# Shaping a minibinder for a Caldicellulosiruptor flavodoxin domain

The starting design is a 72-residue minibinder directed at a flavodoxin domain-containing protein from Caldicellulosiruptor. The target sequence may represent just one domain of that protein.

Target: MKTLVVVYSLTGNSRKVGETLAGILGCDVVEIKENVKRKGIIWFFKSGYEALTKKIVPIEDINIDFSQFDRVLIVCPIWAGNLPSPVRSFLNKYLDKIKDIGFVFTLTSDEKVKVEKVFEKDFKRKAFDSISICAAKVRCNIFEDEIKKFADKIRV

Starting binder: DDPLKDYSKKRIRKIASQMFRASAGFDPKDRRKLRKLYNKVMNADDVKEARRLFKKYLELFFKYADKWEANQ

In silico complex, binder last:
């Protein structure tokens, strides 16, 4: 089983989770990068609007043959009940090369939308698994048991 | 499909208010136009009307935000 962790992180929470997950699984991490900084309150609202309206945004090319992996795990926040626009751009560009895909979302405790279902509807693909981790737990470093349980679940 | 189909009036009003406060630095003429639409959003009783007005508000907001950013 060859796995790749792909991270999109704006504030560092998803990066921390992605690195922890990859360490447990013994696999590589790649980040989705873009050329905008998304800083400030106006960018906060623009990011939400892009996610809500399912915008495709520029991202840096990732020079990896994704077909070499049996599974890819996307680790990212949730924006406005949706995938972040850079993650949507990643999927638009690379999903057809990905054999199997799963998700780890970082979210606020009041998020009610199951974003893996948004993915499945929009991209006509089933995720093999999905988990959500409260961002407050990530900031306080009390998330690791949840990630270890998930890693143990998906190894089999 | 309508991206706002699940938005309540309460959620729309909360977001519109937060965005309007963030617009304090916009060109005053632009902000006056935004305020007019903002007031319509805040006073809409019908949720479908609130969603329709909020779509217009979002479009106008980012038009003026882009103008504001270009002048920074």

The binder lies against a helical, largely hydrophobic patch. From its first helix, Q18 and M19 touch target F45 and A22 meets target I41, while F26, in a loop, reaches target I42. From its third helix, L58 touches target Y49, F61 touches target I42, F62 spans target F45, K46 and Y49, and D66 forms a salt bridge with target K46. In the binder's opening loop, P3 and Y7 rest against target L52, and D1 pairs with target K121.

Nothing here has been tested at the bench: all structures and effects on binding are computed. Each round alters the running best and is compared with it. Changes always name binder residues.

## Round 1: A65->L

A65, in the third helix, only grazes target I42. True or false: with A65->L, the binder is predicted to bind less well than the running best.

Prediction: True, and by a wide margin. The variant cannot be placed reliably on the target and is dropped. The space beside I42 probably cannot hold a leucine.

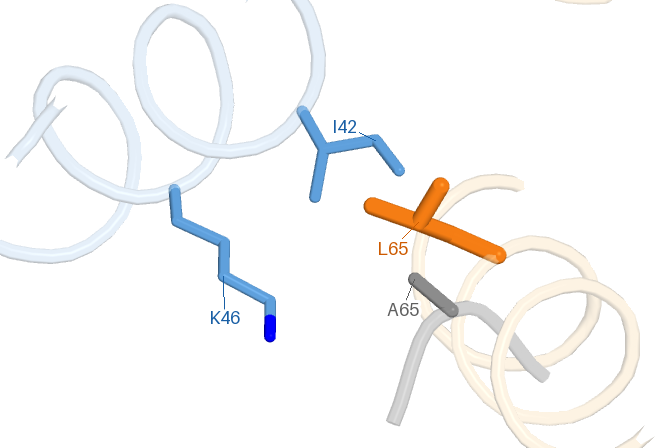
A65->L beside target I42 and K46, with the old side chain in gray, the new one in orange and target residues in blue. Throughout, dashed lines are the polar contacts of just the one model drawn; the text counts only contacts that most of the models share.

## Round 2: D1->A

D1 forms a salt bridge with target K121. What consequence does D1->A have for binding?

Prediction: Essentially none, so D1 stays. Alanine makes no lasting contact, which suggests that an ion pair at a presumably mobile chain end contributes little.

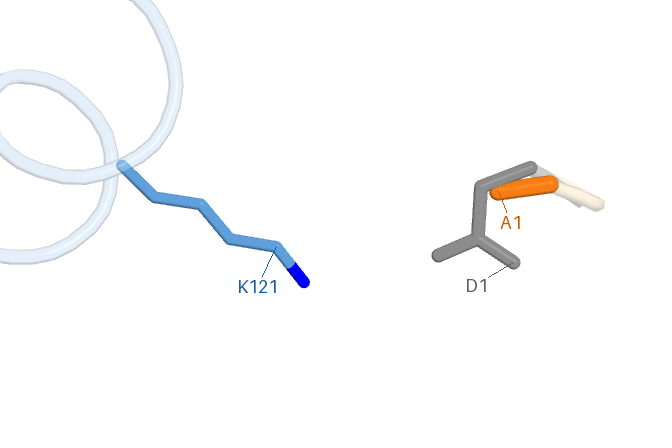
D1->A near target K121.

## Round 3: F62->M

F62 lies across target F45, K46 and Y49. Would you keep the F62->M variant or drop it?

Prediction: Keep it; binding improves, and this becomes the running best. Methionine touches K46 and Y49. Binder F61 shifts from target I42 to F45, while binder W68 and E69 reach target I42 and W43, respectively. A flexible chain in place of a rigid ring may let the helix settle more snugly.

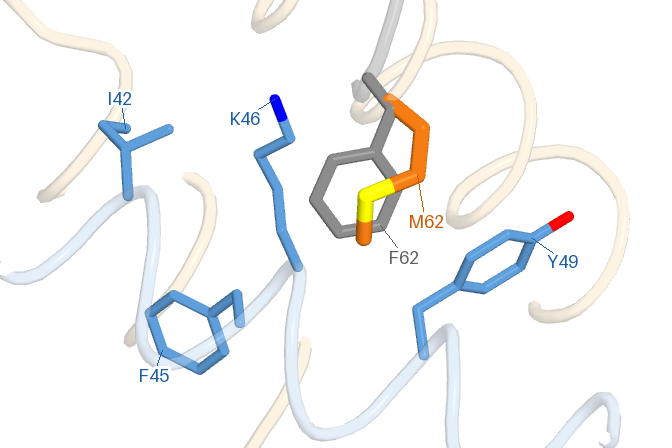
F62->M among target I42, F45, K46 and Y49.

## Round 4: M62->Q + E69->K

M62 touches target K46 and Y49. E69 lies against target W43, hydrogen-bonds to it and forms a salt bridge with K46. Does M62->Q + E69->K impair binding?

Prediction: Yes, severely, and the pair is discarded. No dependable complex emerges. Glutamine brings a polar group into a greasy contact, and lysine may repel K46; either could be responsible.

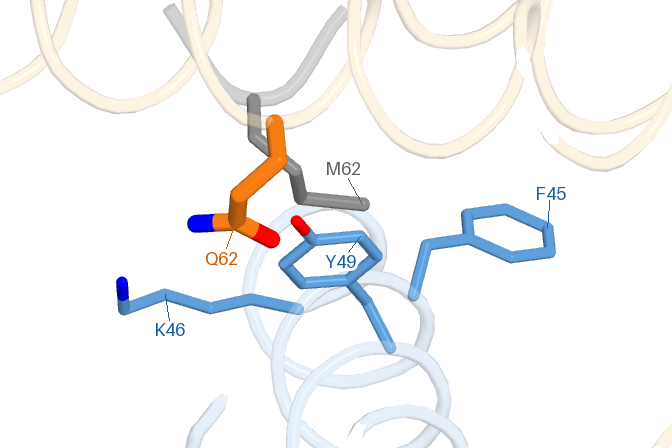
M62->Q near target F45, K46 and Y49.

## Round 5: L58->M

L58 rests against target Y49. True or false: L58->M weakens predicted binding.

Prediction: False; it binds about as well, and L58 remains. Methionine keeps Y49 and also reaches target L52, so an added contact need not bring a gain.

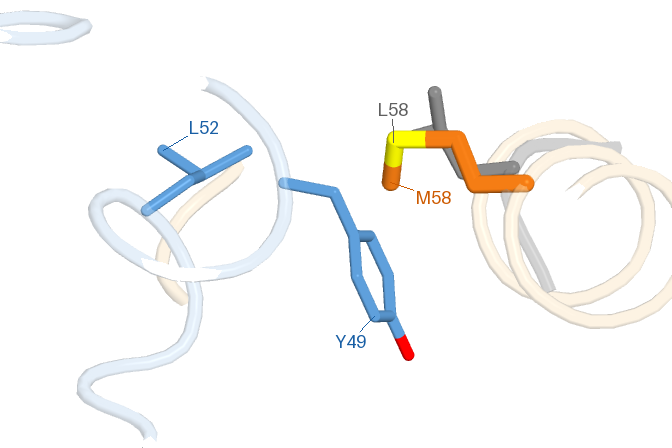
L58->M beside target Y49 and L52.

## Round 6: K55->M + K56->Q

Neither of these third-helix lysines touches the target consistently. What does K55->M + K56->Q do to binding?

Prediction: Binding becomes stronger, and both changes are carried forward. M55 meets target T53, while Q56 stays out of contact. Binder L4 now touches target L52, and binder E59 touches target Y49. Extra nonpolar contact may help, as may less positive charge near a lysine-bearing patch, but neither change is tested alone.

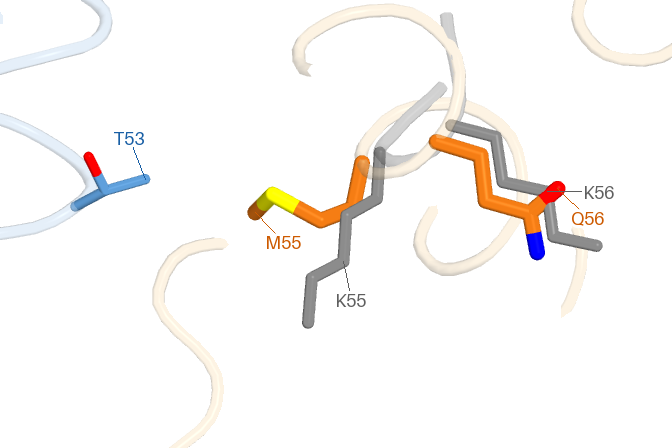
K55->M + K56->Q near target T53.

## Round 7: A22->W + E59->A

A22 sits against target I41 and F45. E59 leans on target Y49 and hydrogen-bonds to it. Would you keep A22->W + E59->A?

Prediction: Drop it; binding suffers badly, and the binder's placement becomes uncertain. Tryptophan may be too bulky for alanine's niche, though shortening residue 59 could also contribute.

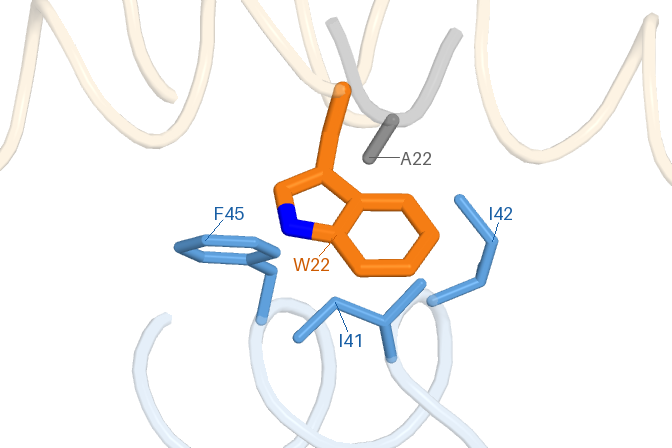
A22->W among target I41, I42 and F45.

## Round 8: E59->Q

E59 offers target Y49 both surface contact and a hydrogen bond. Does E59->Q impair binding?

Prediction: No; binding is left intact, and the running best stands. Glutamine stays against Y49 without the hydrogen bond, so both that bond and the negative charge appear dispensable.

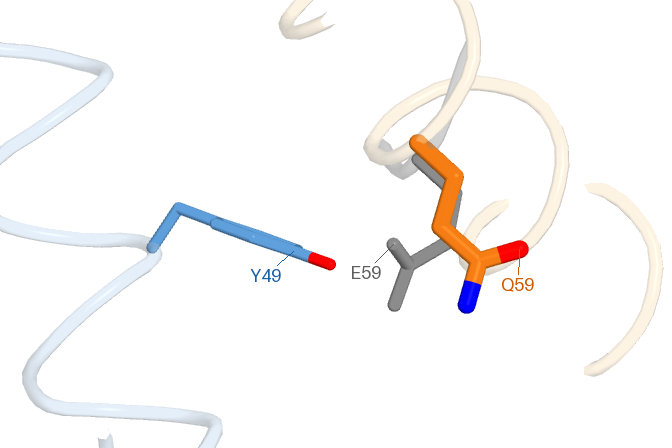
E59->Q beside target Y49.

## Round 9: A22->N + D66->P

A22 touches target I41 and F45, and D66 pairs with target K46. True or false: A22->N + D66->P lowers predicted binding.

Prediction: True, it binds far less well and is set aside. N22 keeps alanine's partners, but P66 loses touch with the target. A polar group among hydrophobic residues, a lost salt bridge and a helix-disrupting proline are all plausible causes.

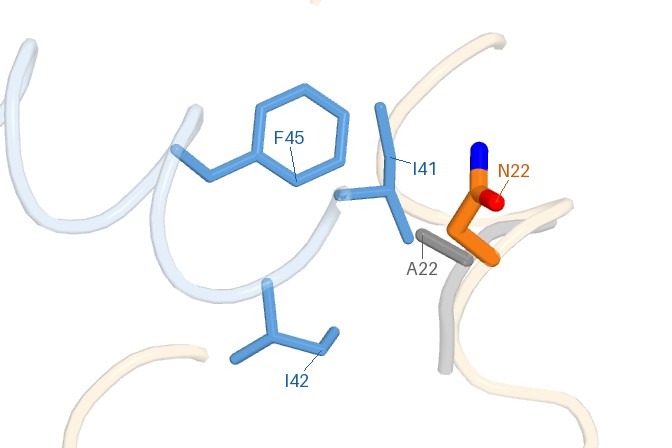
A22->N among target I41, I42 and F45.

## Round 10: D66->I

D66 sets its negative charge against target K46. What follows for binding from D66->I alone?

Prediction: Binding becomes much weaker, so D66 stays. Isoleucine merely brushes K46 and cannot balance its charge. This salt bridge seems to matter far more than the one made by binder D1, and its loss could also account for round 9.

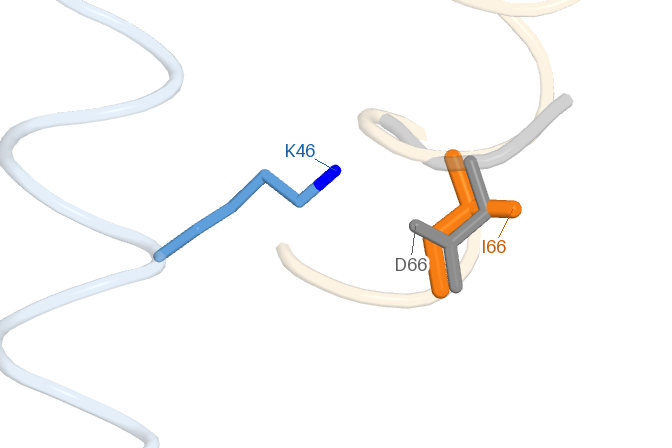
D66->I beside target K46.

## Round 11: F61->W

In the running best, F61 touches target I42 and F45. Is F61->W one to keep or to drop?

Prediction: Either way; binding hardly shifts, and F61 is retained. Tryptophan meets the same residues, so the larger ring apparently fits without adding anything useful.

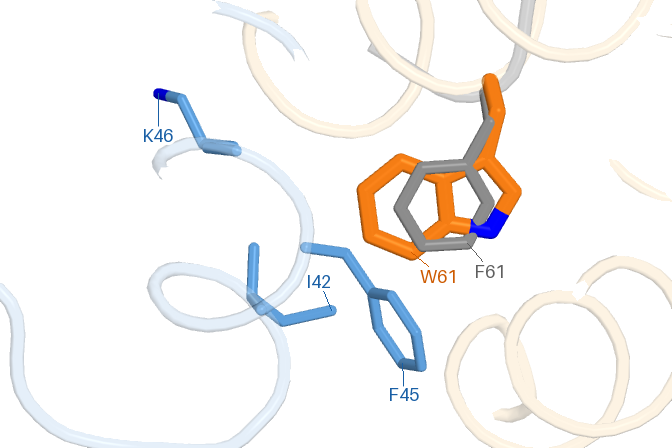
F61->W near target I42, F45 and K46.

## Round 12: E69->L

E69 touches and hydrogen-bonds to target W43, and pairs with target K46. Does E69->L impair binding?

Prediction: No, it improves binding and gives a new running best. Leucine gives up the polar interactions and nestles against target I42 and W43. Covering these hydrophobic side chains is probably worth more, especially with binder D66 still there to partner K46.

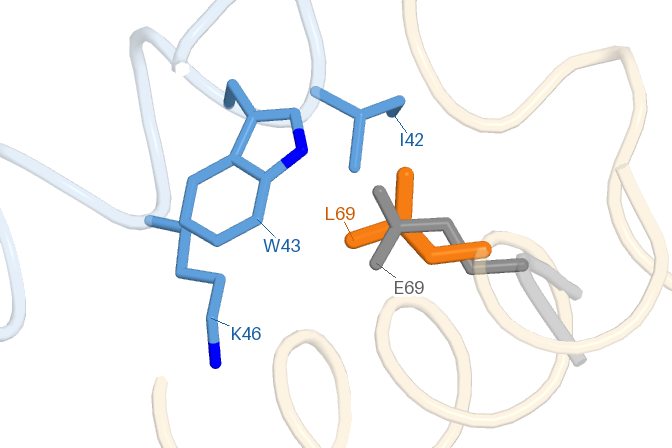
E69->L among target I42, W43 and K46.

## Round 13: E59->K

E59 still lies against target Y49 and hydrogen-bonds to it. True or false: reversing its charge with E59->K reduces predicted binding.

Prediction: False; it binds about equally well, and E59 remains. Lysine only skims Y49, suggesting that neither the charge nor close contact is critical here.

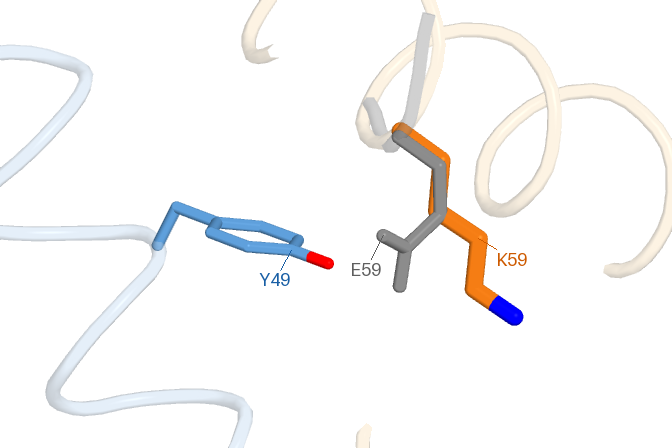
E59->K beside target Y49.

## Round 14: E59->G

What consequence does E59->G, which removes the side chain bonded to target Y49, have for binding?

Prediction: Binding becomes weaker, and the change is rejected. Glycine scarcely reaches Y49, but the same holds for lysine, so contacts do not explain the difference. Glycine's tendency to loosen a helix may be the cause.

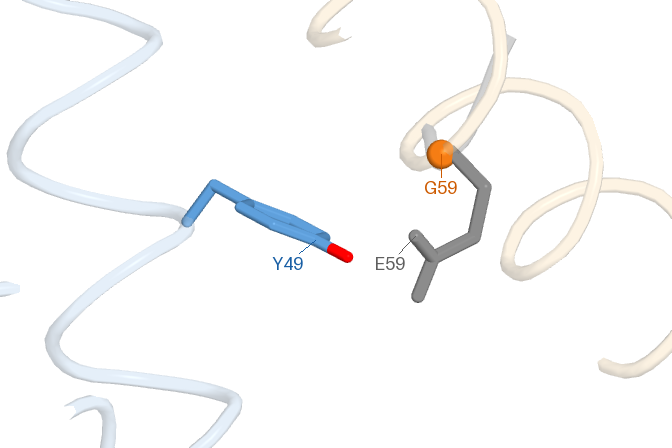
E59->G beside target Y49.

## Round 15: Q18->A + E59->F

Q18 touches target F45, while E59 touches and hydrogen-bonds to target Y49. Would you keep Q18->A + E59->F?

Prediction: Drop it; binding falls sharply, with no trustworthy arrangement of the complex. Alanine may leave F45 less covered, or phenylalanine may crowd Y49. The pair does not tell us which.

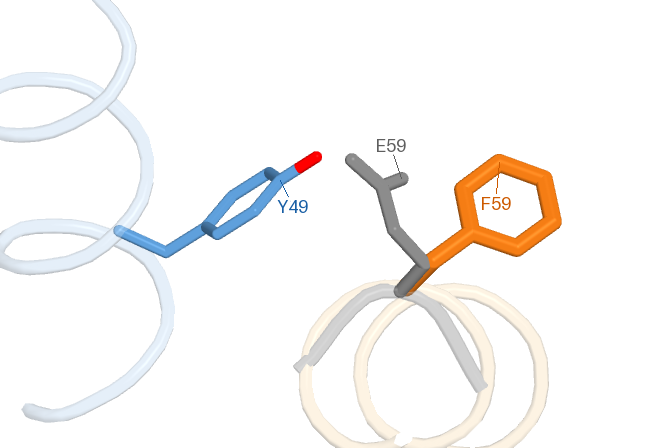
E59->F near target Y49, with the variant laid onto the earlier design's pose.

## Round 16: L4->P + Q18->I

L4, in the opening loop, touches target L52, and Q18 touches target F45. Does L4->P + Q18->I impair binding?

Prediction: Yes, greatly, and neither change is kept. The binder has no well-defined position on the target. Proline might reshape the loop, or branched isoleucine might fit poorly beside F45.

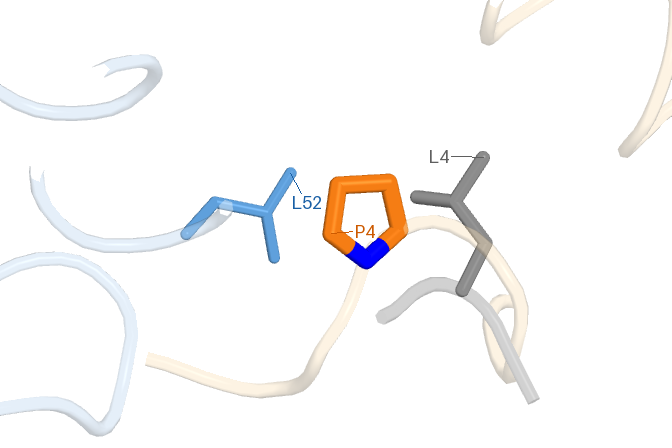
L4->P near target L52, with the variant laid onto the earlier design's pose.

## Round 17: A22->V + A65->S

A22 contacts target I41 and F45, and A65 lightly touches target I42. True or false: A22->V + A65->S weakens predicted binding.

Prediction: True, it binds much less well and is dropped. V22 touches I41 and I42 but not F45, S65 presses against I42, and binder Q18 loses F45. Even slightly larger side chains may nudge the first helix off F45, although the two effects cannot be separated.

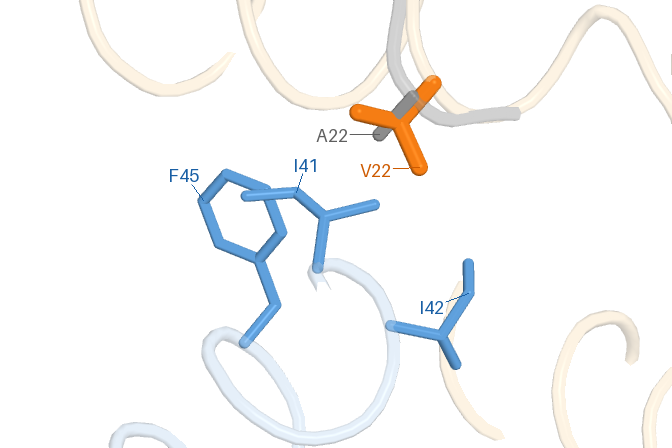
A22->V among target I41, I42 and F45.

## Round 18: L69->I

L69 covers target I42 and W43. How does L69->I affect binding?

Prediction: Binding is about unchanged, and L69 stays. Isoleucine reaches the same residues, so hydrophobic character seems to matter more than exact branching.

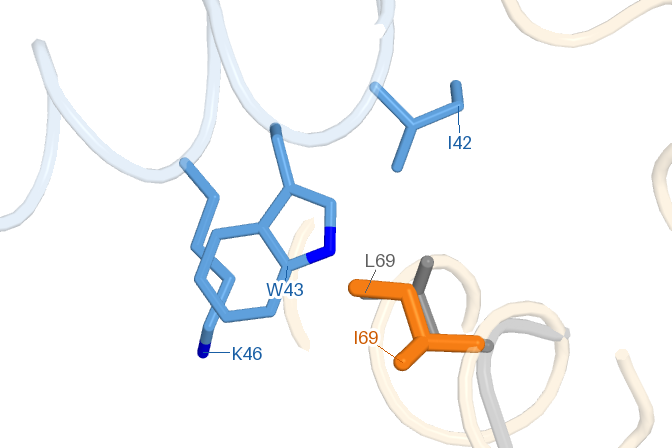
L69->I among target I42, W43 and K46.

## The final design

The overall best comes from round 12 and carries K55->M + K56->Q + F62->M + E69->L. It is predicted to bind far better than the start, with a confidently modelled interface.

Final binder: DDPLKDYSKKRIRKIASQMFRASAGFDPKDRRKLRKLYNKVMNADDVKEARRLFMQYLELFMKYADKWLANQ

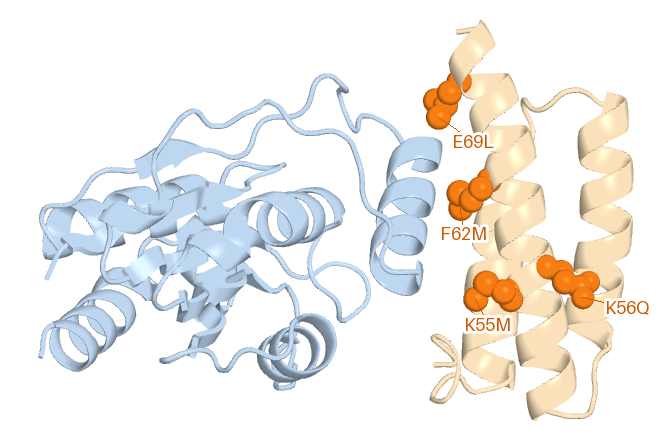
The whole final complex, with the target in pale blue, the binder in pale orange and side chains that differ from the start as orange spheres.

## What this target wants from a binder

The predictions favor hydrophobic cover along target I41, I42, W43, F45 and Y49, carried mainly by the binder's third helix. They prefer methionine to phenylalanine at binder position 62, and leucine or isoleucine to glutamate at 69. Position 61 accepts phenylalanine or tryptophan, and 58 accepts leucine or methionine. Binder M55 and Q56 are favored as a pair, with M55 extending the contact to target T53.

Among the charged contacts, the predictions favor keeping binder D66 opposite target K46, whereas binder D1 is expendable. Binder position 59 tolerates glutamate, glutamine or lysine, all long polar side chains.

The clearest things to avoid in the binder are leucine at 65, isoleucine at 66 and glycine at 59. Keeping A22 small and retaining Q18 and L4 also looks prudent, as does avoiding glutamine at 62 and lysine at 69, though that evidence comes only from paired changes.